Fitting a nanobody to an endonuclease/exonuclease/phosphatase family protein

The surface this nanobody covers is made mostly of loops, where prolines, leucines and aromatic rings sit beside a few acidic side chains. It belongs to an endonuclease/exonuclease/phosphatase family protein from Actinomycetes.

Target sequence: MWIVAGAGFLFAPNGIPHQVSGQQHSTVTEGNLTVVTFNTGSMLTASDFQQLVSTWDPDIIVLPETSGYELREAIETSKYDGQLFETRNDGLPNTYTGQIAPTSVVVNKRLGAAHFTRGPATSFGTVAIEFDDARLPVILGLHTAPPLPRLMNQWRDDINRVVEFGNSIQKPLIIAGDFNATLRHGPLATRGRLIDSQELCSTTPTGTWPAGAPNLLRSPIDHIFVTQGITAHSCQVQQIGYSDHLAYKTQVAVQ

Starting nanobody: EVQLVESGGGLVQPGGSLRLSCAASGFTFSWYQMSWVRQAPGKGLEWIGRINHRGLAKYNPSLQSLVTISRDNSKNTLYLQMNSLRAEDTATYYCARVYSSPELFDYWGQGTTVTVSS

The two are predicted to dock like this:
């Protein structure tokens, strides 16, 4: 029961609908999910969230640097029927000036019940969730430490632990968030079973940061990785609000 | 070769106002978020706020009514406007370039000192 509307439409100029009837076909593929990752830089507004959900109607949204406080009002006002999960151990003590903002994951309740599960231990924490519907993948949302001189070990360790987690889990898995690393960086160069969704989309990888840079000079540090058995298509980036990251969206299908 | 140079500090009376500047060079200023941080004598660092590349600012809630951060990308300059200054606002004020986020900074200026005193 689905449609790919090919040739009939419904259809002609005398005030009358017509068809084709025949036609032929909306495709609703089993496990088809729209997944977004968007580091908001703690600058998310309700209007930004409304733009995001109106543009892509996502099933799963991973939001590095975004707190539950920023999201609850936005979710309530947007008519988006989302369930909110956020990191419980918000970041490491900030040795510089302030607190590390949490990572949040919002899933649409149309996917059924979801709950926390065990994820890898990283510097800024992760959000790992499972759905009661066993056909749906495990979701891991994250924000790694950045590759700054004082955090270089944490950066490597965070990424290595995420890759190790992805290689050890047997269930279908989507890992999304801000990795502070491109596919050429050493920790991500050997990803094992993790497959970058932009590679599956058969498009040139598109950078996400800094948003102020021209398109060709942005670094692709925000990723959606999948495990074998998950395909991806319709990869897009978009500037939403005032974040210094672009939002990155893909559509995935679980085989 | 990134350089951040703060200026505009000095002695000001309680209740007065002061505008600090931070001149940036060695990078494309308009691509980056910038931040102000201060350190009172004998105290730790206190985050004041940050401003993204398009001019939207976020502030430390305890300072939000007292400060305004702005930037002029054509002049590669970051600004801090401070009003209704109190003795506890005596500090060295630093500008910093934000690296990606969260509030982690990869380059800092040398600072400019503000003294609020009768």
């Amino acid at each position: 029961m689905w449609i790919v509307a090919g040739a009939g439409f419904l259809f002609a100029p005398n005030g009358i609908p017509h068809q084709v009837s025949g036609q032929q076909h909306s495709t609703v593929t089993e496990g088809n999910l729209t997944v977004v990752t968007f580091n908001t830089g703690s600058m998310l507004t309700a209007s930004d969230f409304q733009q995001l959900v109106s543009t892509w109607d996502p099933d799963i949204i991973v939001l590095p640097e975004t707190s539950g406080y920023e999201l609850r009002e936005a979710i309530e006002t947007s008519k988006y029927d989302g369930q909110l999960f956020e990191t419980r151990n918000d970041g490491l003590p900030n040795t510089y000036t302030g607190q590390i903002a949490p990572t949040s994951v919002v899933v649409n309740k149309r996917l059924g019940a979801a709950h926390f599960t065990r994820g890898p231990a990283t510097s800024f924490g992760t959000v790992a969730i499972e759905f009661d519907d066993a056909r749906l993948p495990v979701i891991l949302g994250l924000h790694t430490a950045p590759p700054l001189p004082r955090l270089m070990n944490q950066w490597r360790d965070d990424i290595n632990r995420v890759v190790e987690f992805g290689n050890s889990i047997q269930k279908p898995l989507i890992i999304a968030g801000d990795f502070n690393a491109t596919l050429r960086h050493g920790p991500l160069a050997t990803r094992g079973r993790l497959i970058d969704s932009q590679e599956l989309c058969s498009t040139t990888p598109t950078g996400t940061w800094p948003a102020g840079a021209p398109n060709l000079l942005r670094s692709p540090i925000d990723h959606i990785f999948v495990t074998q058995g998950i395909t991806a298509h319709s990869c897009q980036v978009q500037q939403i609000g005032y974040s210094d990251h672009l939002a990155y969206k893909t559509q995935v299908a679980v085989q | 070769e990134v350089q951040l140079v703060e200026s505009g500090g000095g002695l000001v009376q309680p209740g007065g106002s002061l505008r600090l500047s931070c001149a940036a060079s060695g990078f494309t200023f308009s691509w980056y978020q910038m931040s102000w941080v201060r350190q009172a004598p004998g105290k730790g660092l206190e985050w004041i706020g940050r401003i993204n590349h398009r001019g939207l600012a976020k502030y430390n809630p305890s300072l939000q009514s007292l400060v305004t951060i702005s930037r002029d990308n054509s002049k590669n300059t970051l600004y801090l406007q401070m009003n209704s200054l109190r003795a506890e606002d005596t500090a060295t004020y630093y500008c910093a370039r934000v690296y990606s986020s969260p509030e982690l900074f990869d380059y800092w200026g040398q600072g400019t000192t503000v003294t609020v005193s009768s």

All structures and outcomes here come from computation, not experiment. Residues are numbered sequentially along each chain, not by an antibody scheme. Each design is built on and compared with the reference, the best design so far.

Design 1. Weaker or stronger: the binder with Y99N, E103L and L104I, all in CDR3? Prediction: neither, so the reference stays. Tyr99 lies against the target's Pro146, Pro147, Leu148 and Trp209, whereas Asn99 keeps only Leu148. Position 103 loses a backbone hydrogen bond, but Ile104 adds target Leu148 and Leu151, which may compensate.

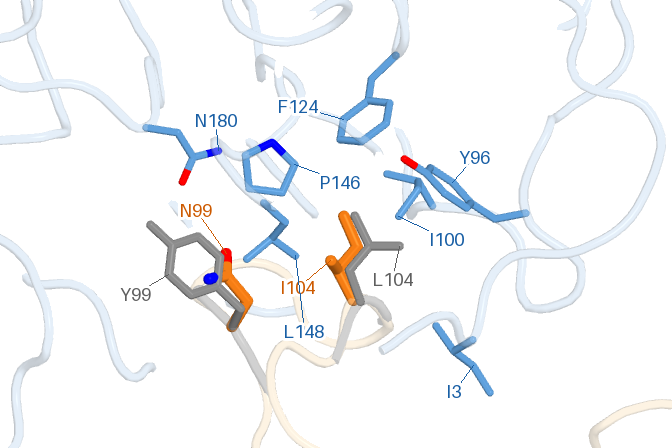
L104I and Y99N near target Phe124, Pro146 and Leu148, with old side chains gray, new ones orange and target residues blue. These views use one predicted model apiece and draw its polar contacts as dashes; the discussion ignores those that don't recur across predictions.

Design 2. If we make W31L, R54I and Y99L, one in each CDR, do we lose affinity? Prediction: yes, affinity falls. In the reference, Trp31 covers the target's loop around Pro210 and Pro214, and Arg54 hydrogen-bonds to the backbone of target Gly241. The mutant cannot be placed reliably, so its contacts offer no explanation.

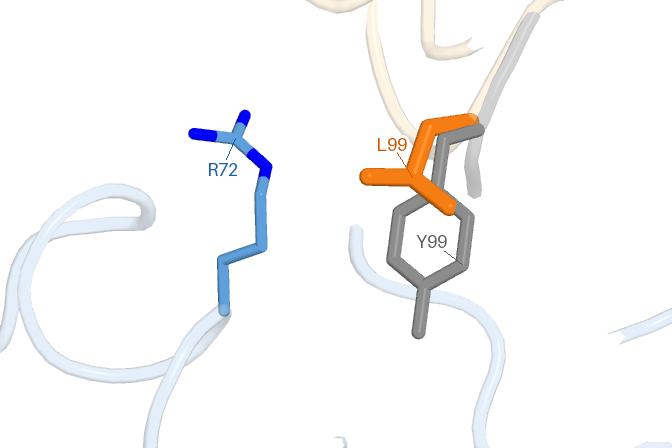
Y99L and target Arg72, with the old binder overlaid on the new pose.

Design 3. True or false: with H53Y in CDR2, the binder no longer binds as well as the reference. Prediction: false; it binds better and becomes the reference. Tyr53 keeps histidine's contacts with target Gly212 and Asp244, adds Ala211 and hydrogen-bonds to Gln239. The longer, hydroxyl-tipped side chain probably supplies the necessary reach.

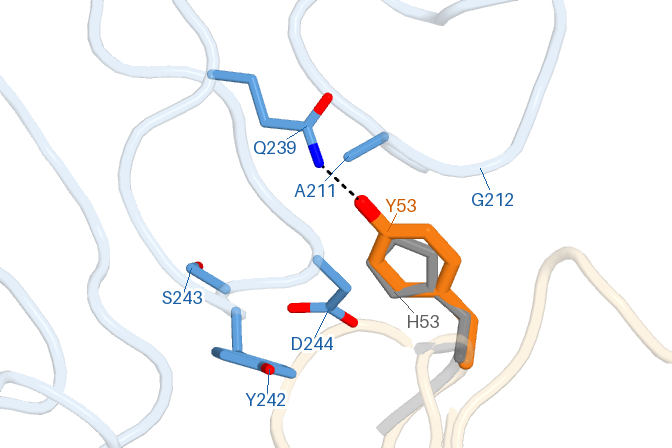
H53Y beside target Ala211, Gly212, Gln239 and Asp244.

Design 4. Weaker or stronger: the binder with P102L and L104I in CDR3? Prediction: neither, and the pair is set aside. Leu102 meets target Ser42 and forms a backbone hydrogen bond to Glu65, which proline only grazes. Ile104 trades target Ile100 for Phe124, plausibly an even hydrophobic exchange.

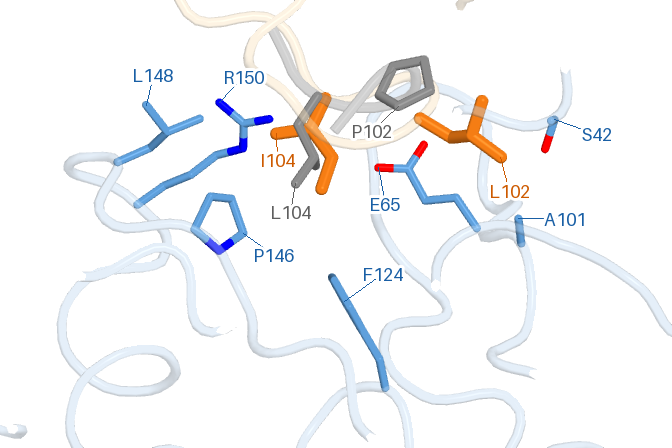
L104I and P102L near target Ser42, Glu65, Phe124 and Pro146.

Design 5. If we make P102R in CDR3, do we lose affinity? Prediction: no, affinity is kept, and the reference stands. Arginine could in principle pair with the target's acidic Glu65, but like proline it only brushes that residue.

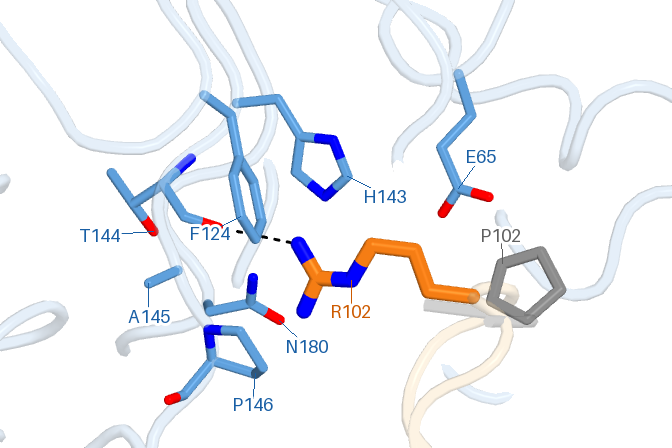
P102R near target Glu65, Phe124 and His143.

Design 6. True or false: with Q33S in CDR1, Y53H in CDR2 and E103G in CDR3, the binder falls short of the reference. Prediction: true, it binds less well. Ser33 gains a hydrogen bond to target Asp244, but His53 loses the one to Gln239, and Gly103 gives up packing against target Gly98 and Gln99. Design 3 suggests that removing Tyr53 accounts for at least part of the loss.

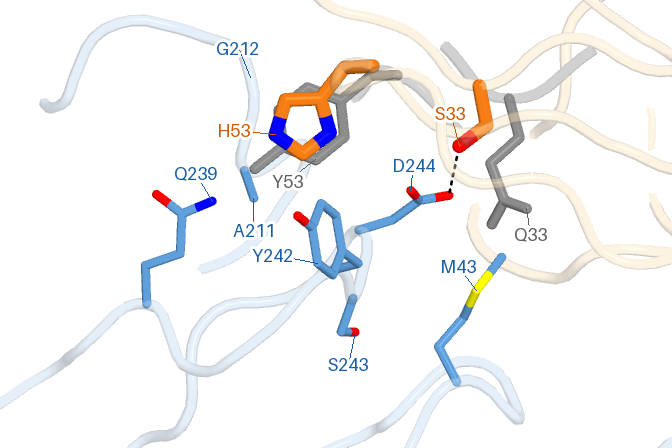
Y53H and Q33S near target Met43, Gln239 and Asp244.

Design 7. Weaker or stronger: the binder with S100F in CDR3? Prediction: much weaker. Ser100 sits in light contact with target Glu65 and Asn180, while the mutant finds no convincing binding mode. A bulky hydrophobic ring probably does not fit this polar spot.

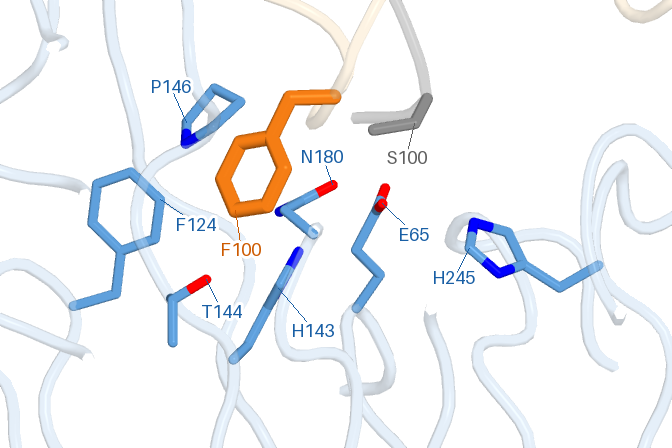
S100F near target Glu65, His143, Asn180 and His245.

Design 8. If we make N52S in CDR2 and P102L in CDR3, do we lose affinity? Prediction: no, we gain it, and both mutations carry forward. Ser52 rests more lightly than asparagine on target Met43 and Tyr242 and loses a hydrogen bond to the latter's backbone. Leu102 adds only glancing contacts with target Ile100 and Ala101. These contacts do not explain the gain.

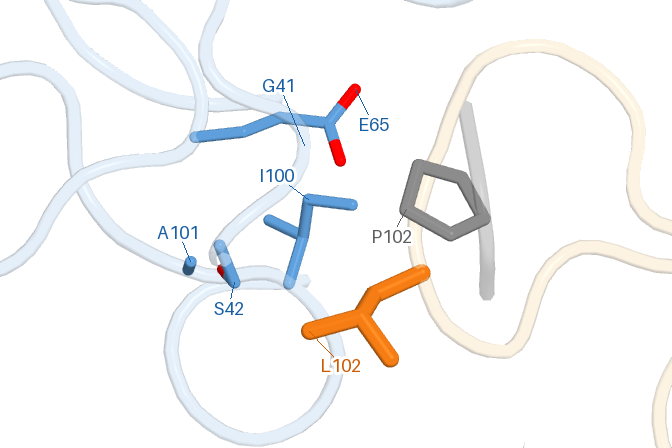
P102L near target Glu65, Ile100 and Ala101.

Design 9. True or false: with R54Y in CDR2 and S101T in CDR3, the binder no longer matches the reference. Prediction: true, it binds far less well. No dependable complex emerges. Tyrosine may disrupt Arg54's hold on target Gly241 and Tyr242, or branched threonine may crowd target Glu65, but the effects cannot be separated.

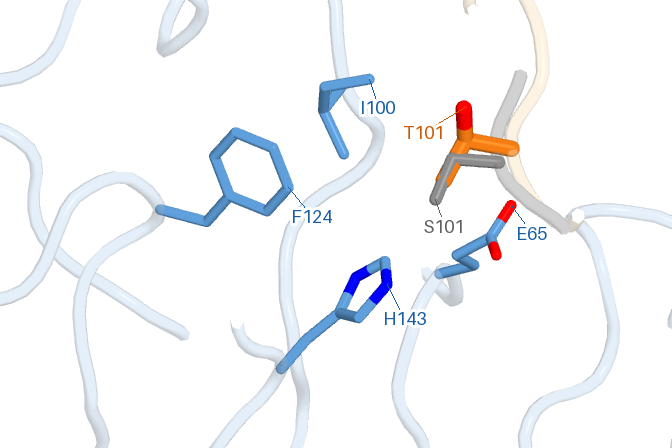
S101T near target Glu65, Ile100, Phe124 and His143.

Design 10. Weaker or stronger: the binder with Q33T, K58Y and E103T, one in each CDR? Prediction: weaker. Thr33, like glutamine, only skims target Met43 and Asp244. Tyr58 and Thr103 add hydrogen bonds to the target backbone at Met43 and Gln99, respectively, so the contacts leave the loss unexplained.

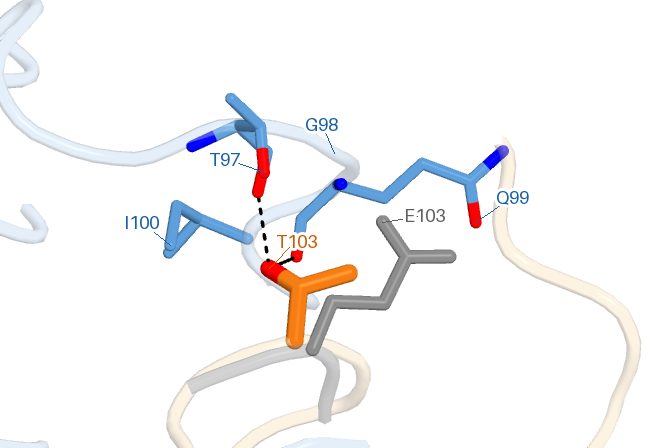
E103T beside target Thr97, Gly98, Gln99 and Ile100.

Design 11. If we make W31F in CDR1 with L56M and K58H in CDR2, do we lose affinity? Prediction: yes, affinity falls. Met56 and His58 keep their predecessors' partners, including target Met43. The smaller Phe31 stays on the target's Pro210 loop but no longer reaches Leu217 in a helix, which may contribute.

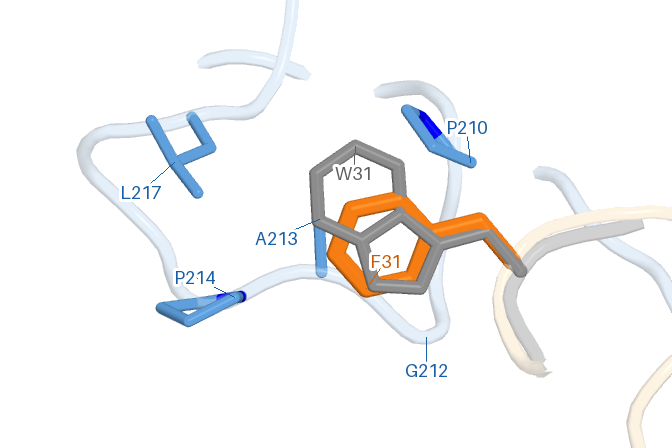
W31F near target Pro210, Pro214 and Leu217.

Design 12. True or false: with S52V in CDR2 and S101M in CDR3, the binder no longer binds as well as the reference. Prediction: true, it binds much less well. Where the serines touch lightly, Val52 presses against target Met43 and Tyr242, and Met101 against Gly41 and Glu65. The binder's Tyr53 also loses target Asp244. The added hydrophobic bulk may shift the loops or shield Glu65 from water.

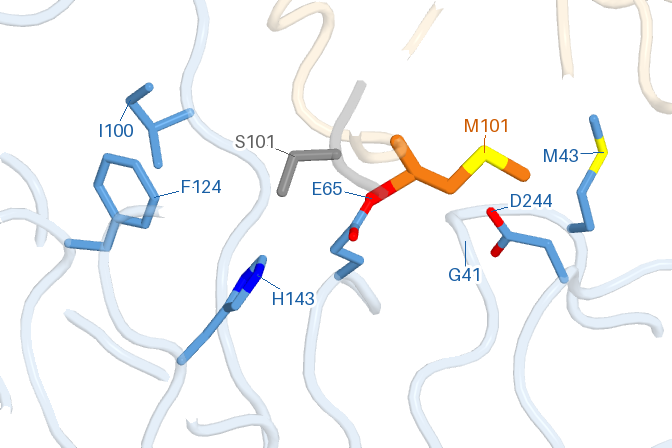
S101M near target Gly41, Met43 and Glu65.

Design 13. Weaker or stronger: the binder with Y99K, L104I and F105Y in CDR3? Prediction: stronger, making this the new reference. Lys99 keeps target Pro146 and Leu148 but releases Pro147 and Trp209. Ile104 adds target Tyr96 and Phe124, and Tyr105 grazes Leu148, where phenylalanine has no lasting contact. Better hydrophobic packing may help, but L104I also appears in two neutral designs, so credit belongs to the combination.

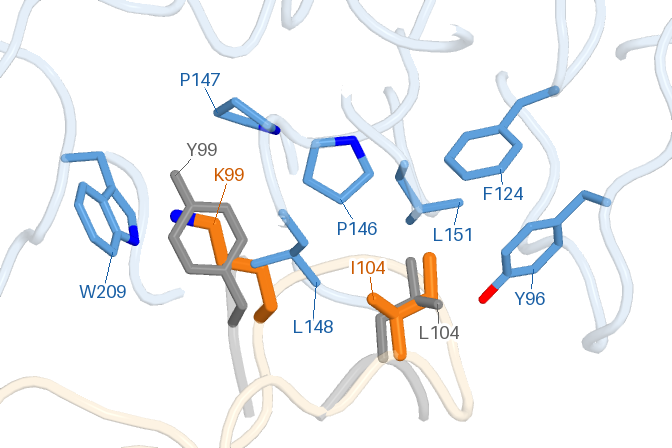
L104I and Y99K near target Tyr96, Phe124, Pro146 and Leu148.

Design 14. If we make W31Y in CDR1 and D106Y in CDR3, do we lose affinity? Prediction: yes, affinity falls. Tyr31 loses target Pro214 and Leu217, along with tryptophan's hydrogen bond to the Gly212 backbone. Tyr106 gives up aspartate's contact with target Leu148. New salt bridges from the binder's Lys58 and Lys99 to target Glu70 and Asp178 apparently cannot compensate.

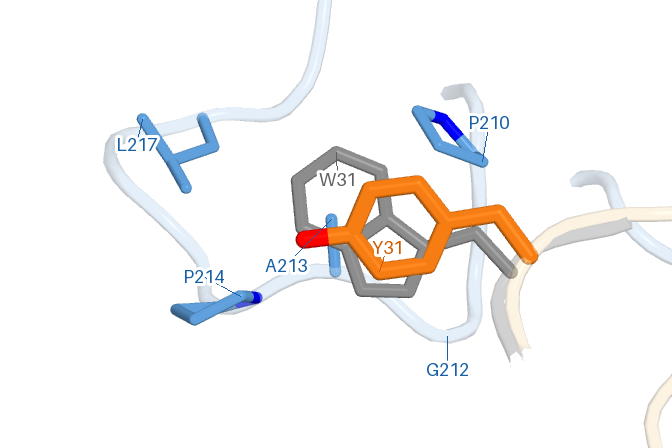
W31Y near target Gly212, Pro214 and Leu217.

The best overall is design 13, which carries N52S, H53Y, Y99K, P102L, L104I and F105Y and is predicted to bind far better than the start.

Final sequence: EVQLVESGGGLVQPGGSLRLSCAASGFTFSWYQMSWVRQAPGKGLEWIGRISYRGLAKYNPSLQSLVTISRDNSKNTLYLQMNSLRAEDTATYYCARVKSSLEIYDYWGQGTTVTVSS

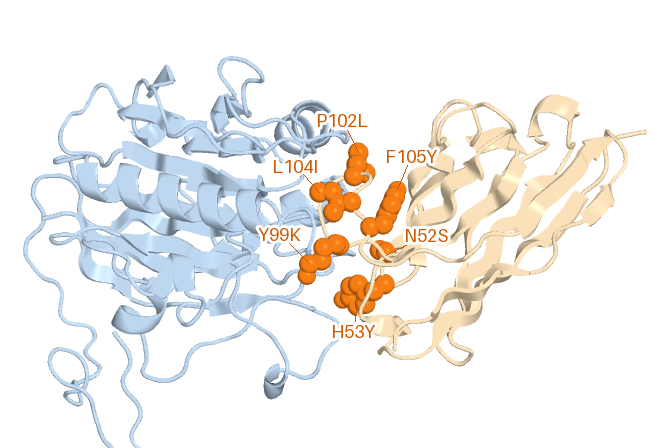
The final complex, with the target pale blue, the binder pale orange and side chains that differ from the start as orange spheres.

What does this target want from a binder? The predictions favor tryptophan at 31, broad enough to span target Pro210, Pro214 and Leu217, and tyrosine at 53 to reach target Gln239. H53Y is the only mutation shown to help on its own. In the best model, the binder's Arg54 hydrogen-bonds to the target backbone at Gly241, while its Arg50, Leu56 and Lys58 gather around target Met43. In CDR3, hydrophobic Ile104 and the long side chain of Lys99 cover the nonpolar patch around target Pro146, and position 102 tolerates varied chemistry.

The predictions also favor small serines at binder positions 52, 100 and 101. They argue against hydrophobic bulk there, a smaller side chain at 31 and replacing Arg54, although among those unfavorable mutations only S100F is tested alone.